The target is a HutD family protein from Clostridiaceae, or possibly one domain of it.

Target sequence: MDYKLQLIKKKHQKTSTWSGGTTTELFIYPKDASYADRNFKWRLSSATVEQEESNFTYLQGVNRWIMTLEGDIKLQHKGYGEKELKPFEPYNFSGQWETKSFGKVRDFNLMLKEDCSGEISSINIEKDMSREIYMHRQEIKNNNFSKVSYALYCVKGQILIRTFHDEVKLNEGDILIINCNLDVEEHEQSPKLYVDVHNNGEDEAVVTTAIVYQI

Starting design, a 90-residue helical minibinder: GFVPPKDPDEAIKKIFEILEEYEKLIKEYKETGNKEALEEAKRVDKEDLWPGIRNLQQFIKEEKDPEKKAELYAELVKVFHLMYQIRKLL

This is the structural model for those sequences.
């Protein structure tokens, strides 16, 4: 019993409007942090970019992961090259880079401050099938991490998230945060976390994921 | 259908029997491309396997003896590990 769940329904997520589109904040940590104050440790968001060309906000000390959920995007990093991304291709870059984007997209974005590391990915799940998230001991072995968080964002369809003790339904747009406190003496018989992601809907489901390690 | 076992030992036994059937169906699909085997595996997963797991989870929740509770939890971990290994075949 080393995990806690936090379900954040679509209707409780805050969306802000800016000159080039909208941004929905999916999660921010710690709870009392705000993007405007830059006092977060990590943050997940999804934006709909409605203009062809946009400048990314300069974010000193922030490591970023992005993928598009809809549309192709090109990123130009002054002095660091270009990258073209198709939907669901994860990409890591520095928030300190001067970055322009080209393309109207919907994206999924993870921001990480210096005490956090992580990555994003996606899972496609056919009707009545499951995919598993299984925390391997090797992934946490070499660390001072005190906490691991998983985020599961239901992009399309509907899913059941099933763990050792809990079952949670996610509809399109819902996000689930799974927080695990790490125990360095845990050498034992079992994996630290097992999560079954089951598609109980009528069509293929699409889920994006983030894993975040905290010191 | 799933018929609820009367005690946790019977619940565990039933789950592993279901997992044997599930594994056979997944292997048949993988080896032969028989789509009907895959559909039956999905049915077994939904209608037999997960109801069995929920039943064992309930036994664990209700168990008052800490040592027995730990033993039941260890069995549930074995169940999930085996499920993971079987599903990797796909």
């Amino acid at each position: 019993m080393d995990y806690k769940l936090q379900l954040i329904k679509k209707k409780h997520q805050k969306t802000s409007t800016w000159s080039g589109g909208t941004t929905t904040e999916l999660f921010i940590y710690p709870k009392d942090a705000s993007y405007a104050d830059r006092n977060f440790k990590w943050r997940l968001s999804s934006a709909t970019v409605e203009q062809e060309e946009s400048n990314f906000t300069y974010l000193q000390g922030v490591n970023r992961w992005i993928m598009t959920l809809e549309g192709d995007i090109k990123l130009q990093h002054k002095g660091y090259g270009e990258k073209e991304l198709k939907p669901f291709e994860p990409y890591n870059f520095s928030g300190q880079w001067e970055t322009k984007s080209f393309g109207k997209v919907r994206d999924f974005n993870l921001m990480l401050k210096e005490d956090c590391s992580g990555e994003i990915s996606s899972i496609n799940i056919e009707k009545d099938m499951s995919r598993e998230i299984y925390m391997h001991r090797q992934e946490i072995k070499n660390n001072n991490f005190s906490k691991v968080s998983y985020a599961l964002y239901c992009v399309k369809g509907q899913i059941l998230i099933r763990t050792f003790h809990d079952e949670v339904k996610l509809n399109e747009g819902d996000i689930l945060i799974i927080n695990c406190n790490l125990d360095v003496e845990e050498h034992e018989q079992s994996p630290k976390l097992y999560v079954d992601v089951h598609n109980n809907g009528e069509d293929e489901a699409v889920v994006t994921t983030a894993i975040v390690y905290q010191i | 259908g799933f018929v609820p076992p009367k005690d946790p030992d019977e619940a565990i036994k039933k789950i592993f029997e279901i997992l044997e059937e599930y594994e056979k169906l997944i292997k048949e699909y993988k080896e032969t491309g028989n789509k009907e085997a895959l559909e039956e595996a999905k049915r077994v997963d939904k209608e037999d396997l997960w109801p069995g797991i929920r039943n064992l989870q309930q036994f664990i929740k209700e168990e008052k003896d800490p040592e027995k509770k730990a033993e039941l939890y260890a069995e549930l971990v074995k169940v999930f590990h085996l499920m993971y290994q079987i599903r990797k075949l796909l």

The target's site spanned strands bearing M129, E132, R162, E167, K192, Y194 and D196, along with loop residues including F164, H165 and E188. The binder faced it with its second and third helices. All structures and binding outcomes described here were computed, and none was measured. Each mutant was built on the best design so far, called the reference, and compared with it. Edits always name binder residues.

## Mutant 1: R54Q/R87H

R54, on helix 2, formed a salt bridge with target E167 while lying near the like-charged R162. R87, on helix 3, paired with target E132 and D196 and was also close to R162. Replacing both gave a predicted loss. The mutant could not be placed reliably on the target, so its contacts were unknown. Giving up the salt bridges may have cost more than easing the repulsion returned.

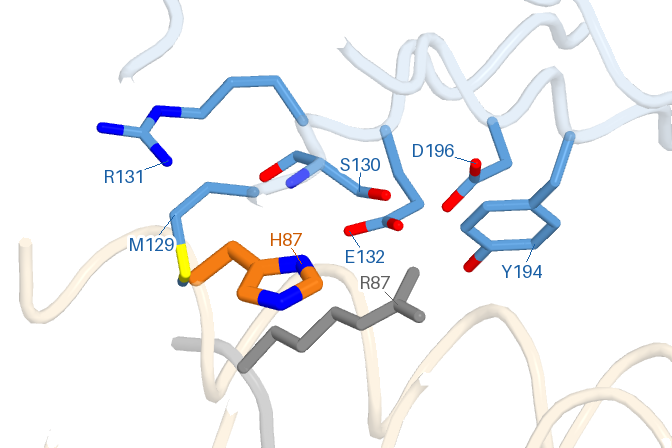
R87H near target E132, Y194 and D196, with the old side chain in gray, the new one in orange and target residues in blue. Only one of the repeated predictions is pictured each time, with dashes for its possible hydrogen bonds; a bond that most other predictions lack is treated as absent in the text.

## Mutant 2: R54Q

Here only the arginine beside target E167 and R162 changed. The calculation strongly disfavored it, and again no dependable binding arrangement emerged. Neutral glutamine cannot form a salt bridge, which may have mattered in this starting interface. Nothing in the contacts explained why the single edit fared worse than the pair.

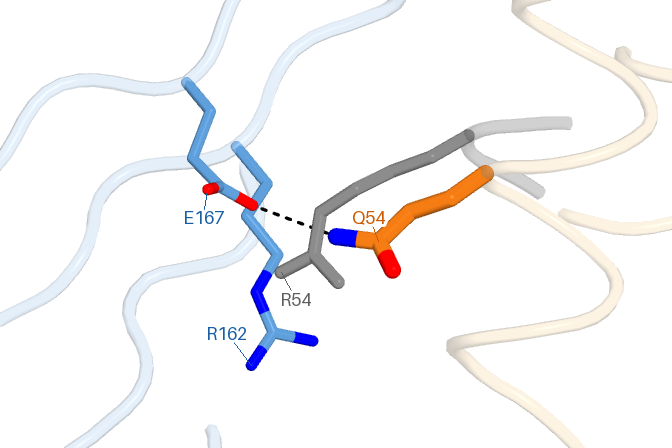
R54Q with target R162 and E167.

## Mutant 3: H81D

H81, on helix 3, hydrogen-bonded to target Y134. Aspartate brought a predicted gain, and this mutant became the reference. D81 kept the hydrogen bond and added a salt bridge to target K192. The likely benefit was a negative charge next to the lysine, on a side chain still able to accept a bond from a tyrosine hydroxyl.

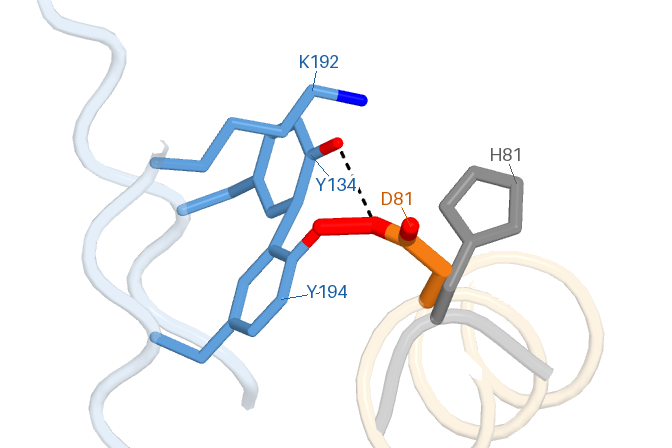
H81D with target Y134, K192 and Y194.

## Mutant 4: A11V/F80W

A11, on helix 1, had no persistent contact with the target, while F80, on helix 3, lay against target F164 and Y194. The predicted effect was positive, and both edits were carried forward.

W80 retained those aromatic partners and also reached target R162, T163 and D196. Binder Y84 gained a hydrogen bond to the V195 backbone, while R87 stopped packing against E132. V11 stayed out of the interface. The broader indole ring was a plausible source of the gain, although the edits were never separated.

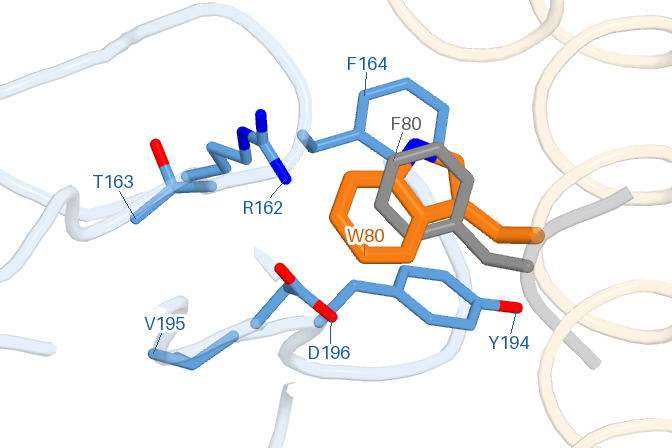
F80W among target R162, T163, F164, Y194 and D196.

## Mutant 5: A70F/R87Y

Both positions lay on helix 3, where A70 grazed target E188 and R87 formed a salt bridge with D196. A large predicted loss followed, with no trustworthy model of the complex. Tyrosine could not supply the charge that D196 had paired with, and phenylalanine may have crowded the loop. Either could have been responsible.

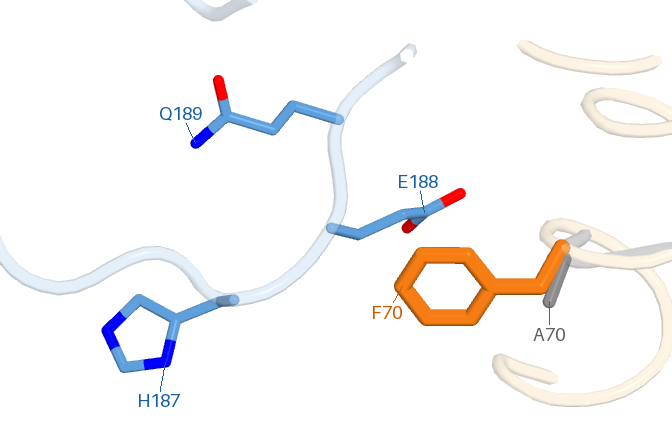
A70F, laid onto the earlier design's pose, near target H187, E188 and Q189.

## Mutant 6: L76I/K88L

On helix 3, L76 rested against target F164 and K88 only brushed E132. This pair was heavily disfavored by the calculation.

I76 still met F164, but L88 had no lasting partner. Binder W80 lost R162 and D196, and Y84 lost its bond to the V195 backbone, while L38 and R87 picked up contacts with M129 and S130, respectively. The binder seemed to have shifted, perhaps because β-branched isoleucine suits a helix less well or because a positive charge near E132 was gone.

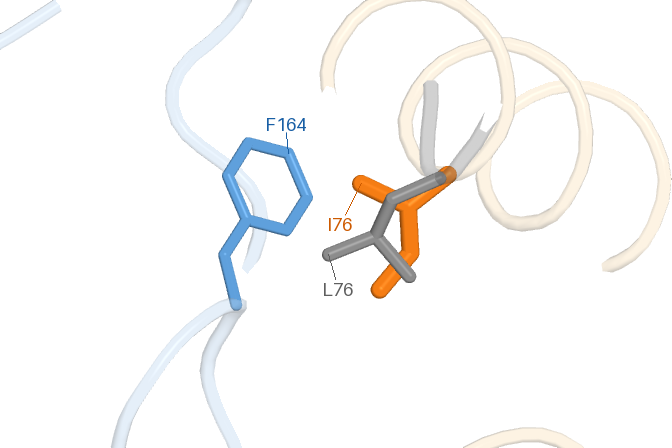
L76I beside target F164.

## Mutant 7: L76K

The leucine against target F164 was next changed on its own, to lysine. Predicted binding was essentially unchanged, and the reference stayed.

K76 lay along F164 and hydrogen-bonded to its backbone, a combination that suits lysine's long hydrocarbon stem and polar tip. Binder Q57, however, lost its own bond to that backbone. W80 gave up R162 while gaining a bond to the K192 backbone, and W50 lost D196. These exchanges appeared to cancel.

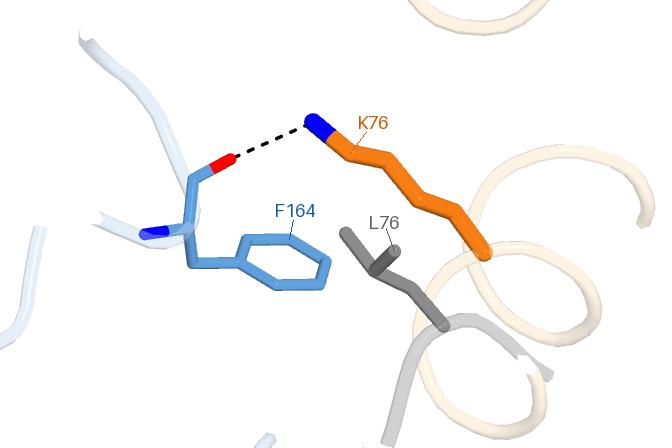
L76K beside target F164.

## Mutant 8: L76E/Y84S

L76 contacted target F164. Y84, further along helix 3, covered E132, Y134 and Y194 and hydrogen-bonded to the backbone of V195 and D196. The predicted effect was neutral, so neither edit was kept.

E76 still leaned on F164, while S84 retained only Y194. Binder R87 gained packing against S130 and E132, and L38 against M129, which may have compensated. Neither the ring at 84 nor its backbone bonds were indispensable in this combination.

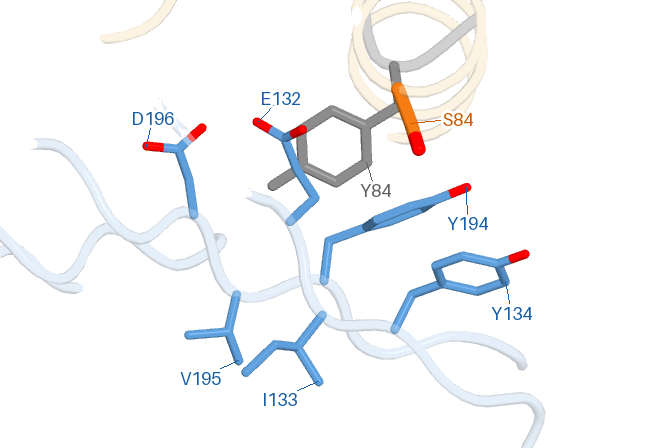
Y84S with target E132, Y134, Y194, V195 and D196.

## Mutant 9: W50G/D81F

W50, on helix 2, lay over target R162 and D196. D81 formed a salt bridge with K192 and by now hydrogen-bonded to Y194. The predicted effect was strongly negative, and the calculation found no convincing placement for the binder. Glycine removed a large packing surface and tends to destabilize helices, while phenylalanine could make neither of aspartate's polar interactions. Their separate costs were unknown.

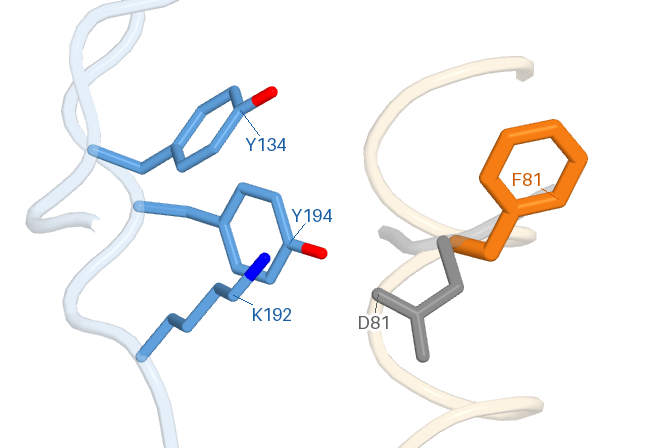
D81F with target Y134, K192 and Y194.

## Mutant 10: R54H/Y84N

This mutant altered the arginine paired with target E167 and the tyrosine spanning E132, Y134, Y194 and the V195–D196 backbone. The result was a large predicted loss.

H54 made a hydrogen bond to E167 in place of the salt bridge, and N84 touched only E132. Weakening both patches at once may have been too costly. Since serine at 84 had been tolerated in mutant 8, losing the ring was not a sufficient explanation.

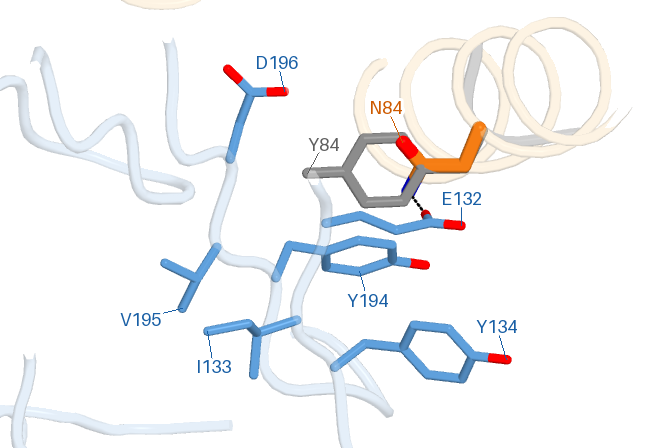
Y84N with target E132, Y134, Y194, V195 and D196.

## Mutant 11: Y84F

This edit removed just the hydroxyl from Y84, whose ring lay on target E132, Y134 and Y194 and which bonded to the V195–D196 backbone. The calculation favored it, making it the new reference.

F84 kept the ring contacts without the hydrogen bonds, and binder R87 regained its packing against E132. A buried hydroxyl must repay the cost of leaving water, and this one's bonds may not have done so.

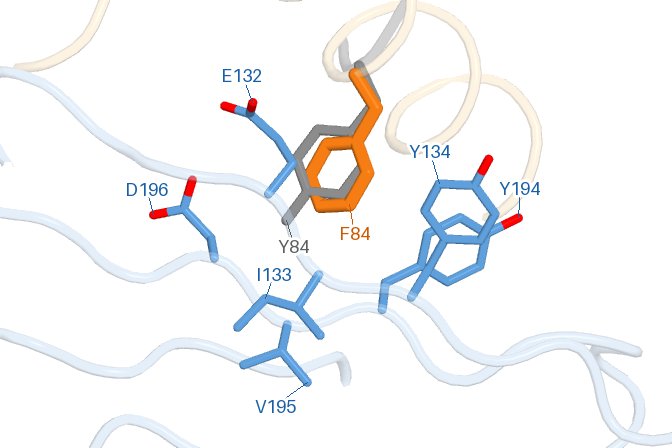
Y84F with target E132, Y134, Y194, V195 and D196.

## Mutant 12: Q57A/Y73H

Q57, on helix 2, hydrogen-bonded to the backbone of target F164. Y73, on helix 3, contacted F164, H165 and E188, with a hydrogen bond to the glutamate. The calculation showed no clear preference, and the reference was retained.

A57 scarcely reached F164, and H73 kept F164 alone. That the lost bonds came with no evident penalty suggested they contributed little, perhaps because water could substitute for them.

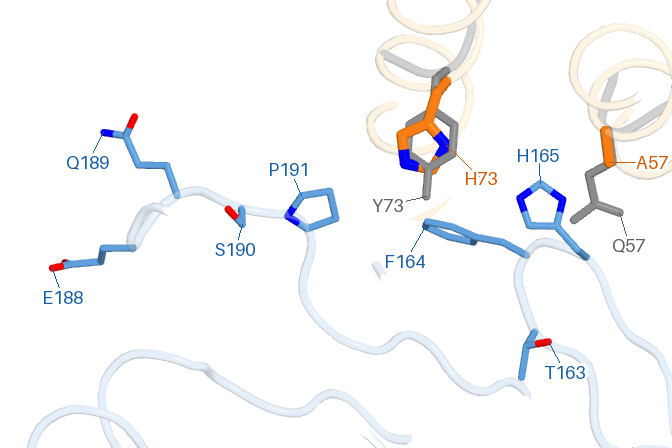
Y73H and Q57A near target F164, H165 and E188.

## Mutant 13: R54S/Q57R/L76Y

The edited residues were R54, paired with target E167 and near R162; Q57, bonded to the F164 backbone; and L76, resting on F164. Together the edits produced a predicted gain, and all three entered the reference.

Y76 both packed against F164 and hydrogen-bonded to its backbone. S54 had no steady partner, and R57 lightly touched T163, F164 and H165. Binder F84 gained V195, while W80 lost D196. A better hold on the loop and less repulsion from R162 may have offset the missing salt bridge, though no edit could be credited alone. Despite mutant 2, arginine at 54 was dispensable in this setting.

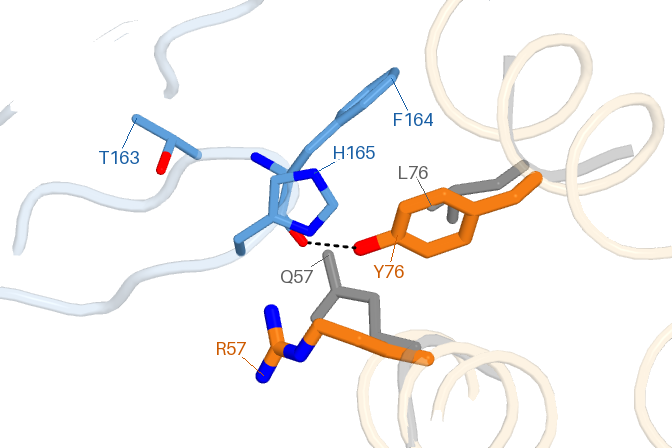
Q57R and L76Y beside target T163, F164 and H165.

## Mutant 14: Y73F/M83L

Y73 contacted target F164, E188 and Q189 and hydrogen-bonded to E188. M83, also on helix 3, made no consistent target contact. This pair was favored by the calculation and became the reference.

F73 kept its packing against F164 and E188 without the hydrogen bond, and L83 remained out of contact. The contacts did not account for the gain, which could have come from a less polar ring at 73 or from better packing within the binder.

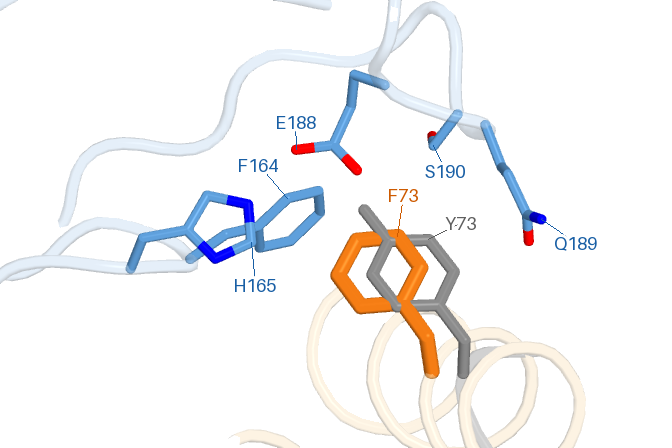
Y73F with target F164, H165, E188 and Q189.

## Mutant 15: F73Y/D81E

F73 lay against target F164 and E188, while D81 held K192 by a salt bridge and Y194 by a hydrogen bond. Restoring the hydroxyl and lengthening the acid had a negative predicted effect.

Y73 contacted F164 and H165 but did not recover its bond to E188. E81 merely packed against Y194, with both polar interactions gone. The extra methylene probably misplaced the carboxylate, although the tyrosine may have shared the cost.

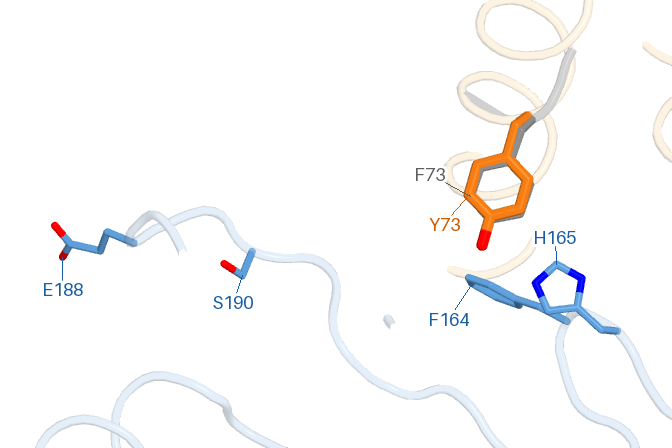
F73Y with target F164, H165 and E188.

## Mutant 16: K42V/R57T/A70Y

On helix 2, K42 lay along target D128 and M129, and R57 now rested on H165. A70, on helix 3, skimmed Q189. The predicted loss was large.

V42 kept only D128, T57 contacted F164 instead of H165, and Y70 just reached H187. Binder F73 lost E188, and F84 lost V195 and D196, despite new contacts from K61, V77 and W80. Replacing long, positively charged side chains with short, β-branched ones while adding bulk at 70 may have unsettled the fit.

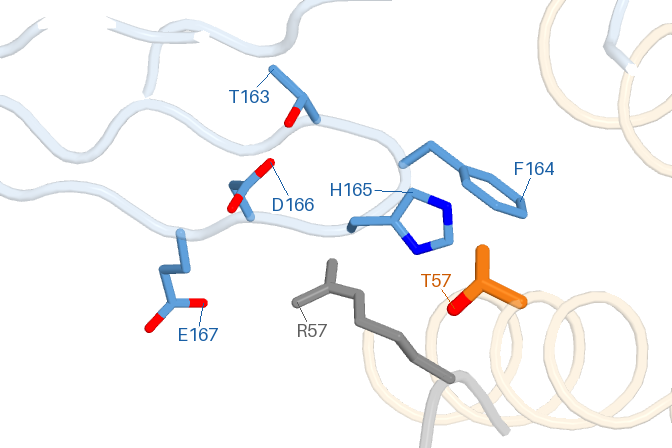
R57T near target F164, H165 and E167.

## Mutant 17: F84D

F84 sat against target E132, Y194, V195 and D196. Aspartate there was strongly disfavored by the calculation, and the reference stood.

D84 retained contact with E132 and Y194 but put a negative charge close to the glutamate. New contacts from binder W80 to D196 and R87 to S130 did not make up for it. With neutral serine tolerated in an earlier combination, charge repulsion probably added to the cost of removing the ring.

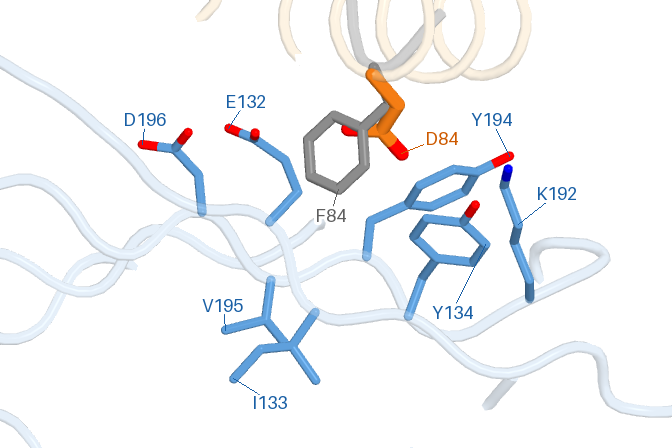
F84D with target E132, Y194, V195 and D196.

## The final design

The best design overall was mutant 14, carrying A11V/R54S/Q57R/Y73F/L76Y/F80W/H81D/M83L/Y84F. It showed a large predicted gain over the start, and its interface was modelled with confidence.

Final sequence: GFVPPKDPDEVIKKIFEILEEYEKLIKEYKETGNKEALEEAKRVDKEDLWPGISNLRQFIKEEKDPEKKAELFAEYVKVWDLLFQIRKLL

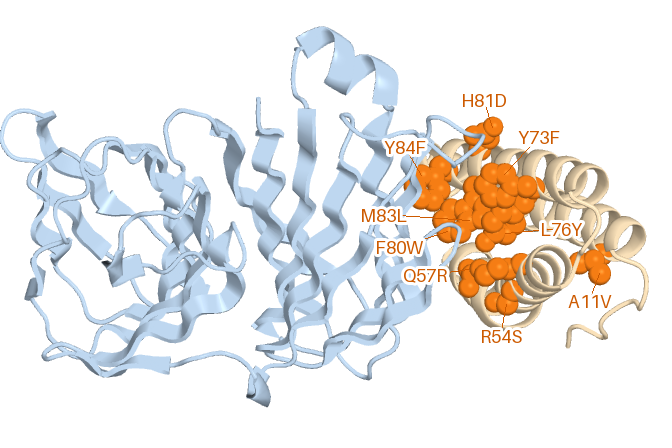
The final complex, with the target in pale blue, the binder in pale orange and side chains that differ from the start as orange spheres.

## What the target wants from a binder

The predictions favored a largely aromatic face on helix 3. Binder F73, Y76, V77 and W80 gathered around target F164, with Y76 also bonding to its backbone and W80 extending to R162 and Y194. F84 continued this surface over E132, Y194 and V195. Single edits supported phenylalanine over tyrosine at 84 and aspartate over histidine at 81, whereas the preferred rings at 73, 76 and 80 came only in combinations. Position 76 also tolerated lysine.

Charge was favored where it met a complementary partner: a short acid at 81 for target K192 and Y194, and arginine at 87 for E132 and D196. On helix 2, the best design used W50 over R162 and D196, K42 along D128 and M129, and R57 against H165. The individual worth of these residues and of R87 was not established.

The calculations argued most directly against aspartate at 84, beside target E132, and against glutamine at 54 in the starting design, although serine there was accepted alongside R57 and Y76. Combinations that replaced W50, D81 or R87, or put a large ring at 70, were also disfavored. Extra hydrogen bonds were not reliably rewarded, and the predictions tended to favor well-fitted rings with charged groups placed beside opposite charges.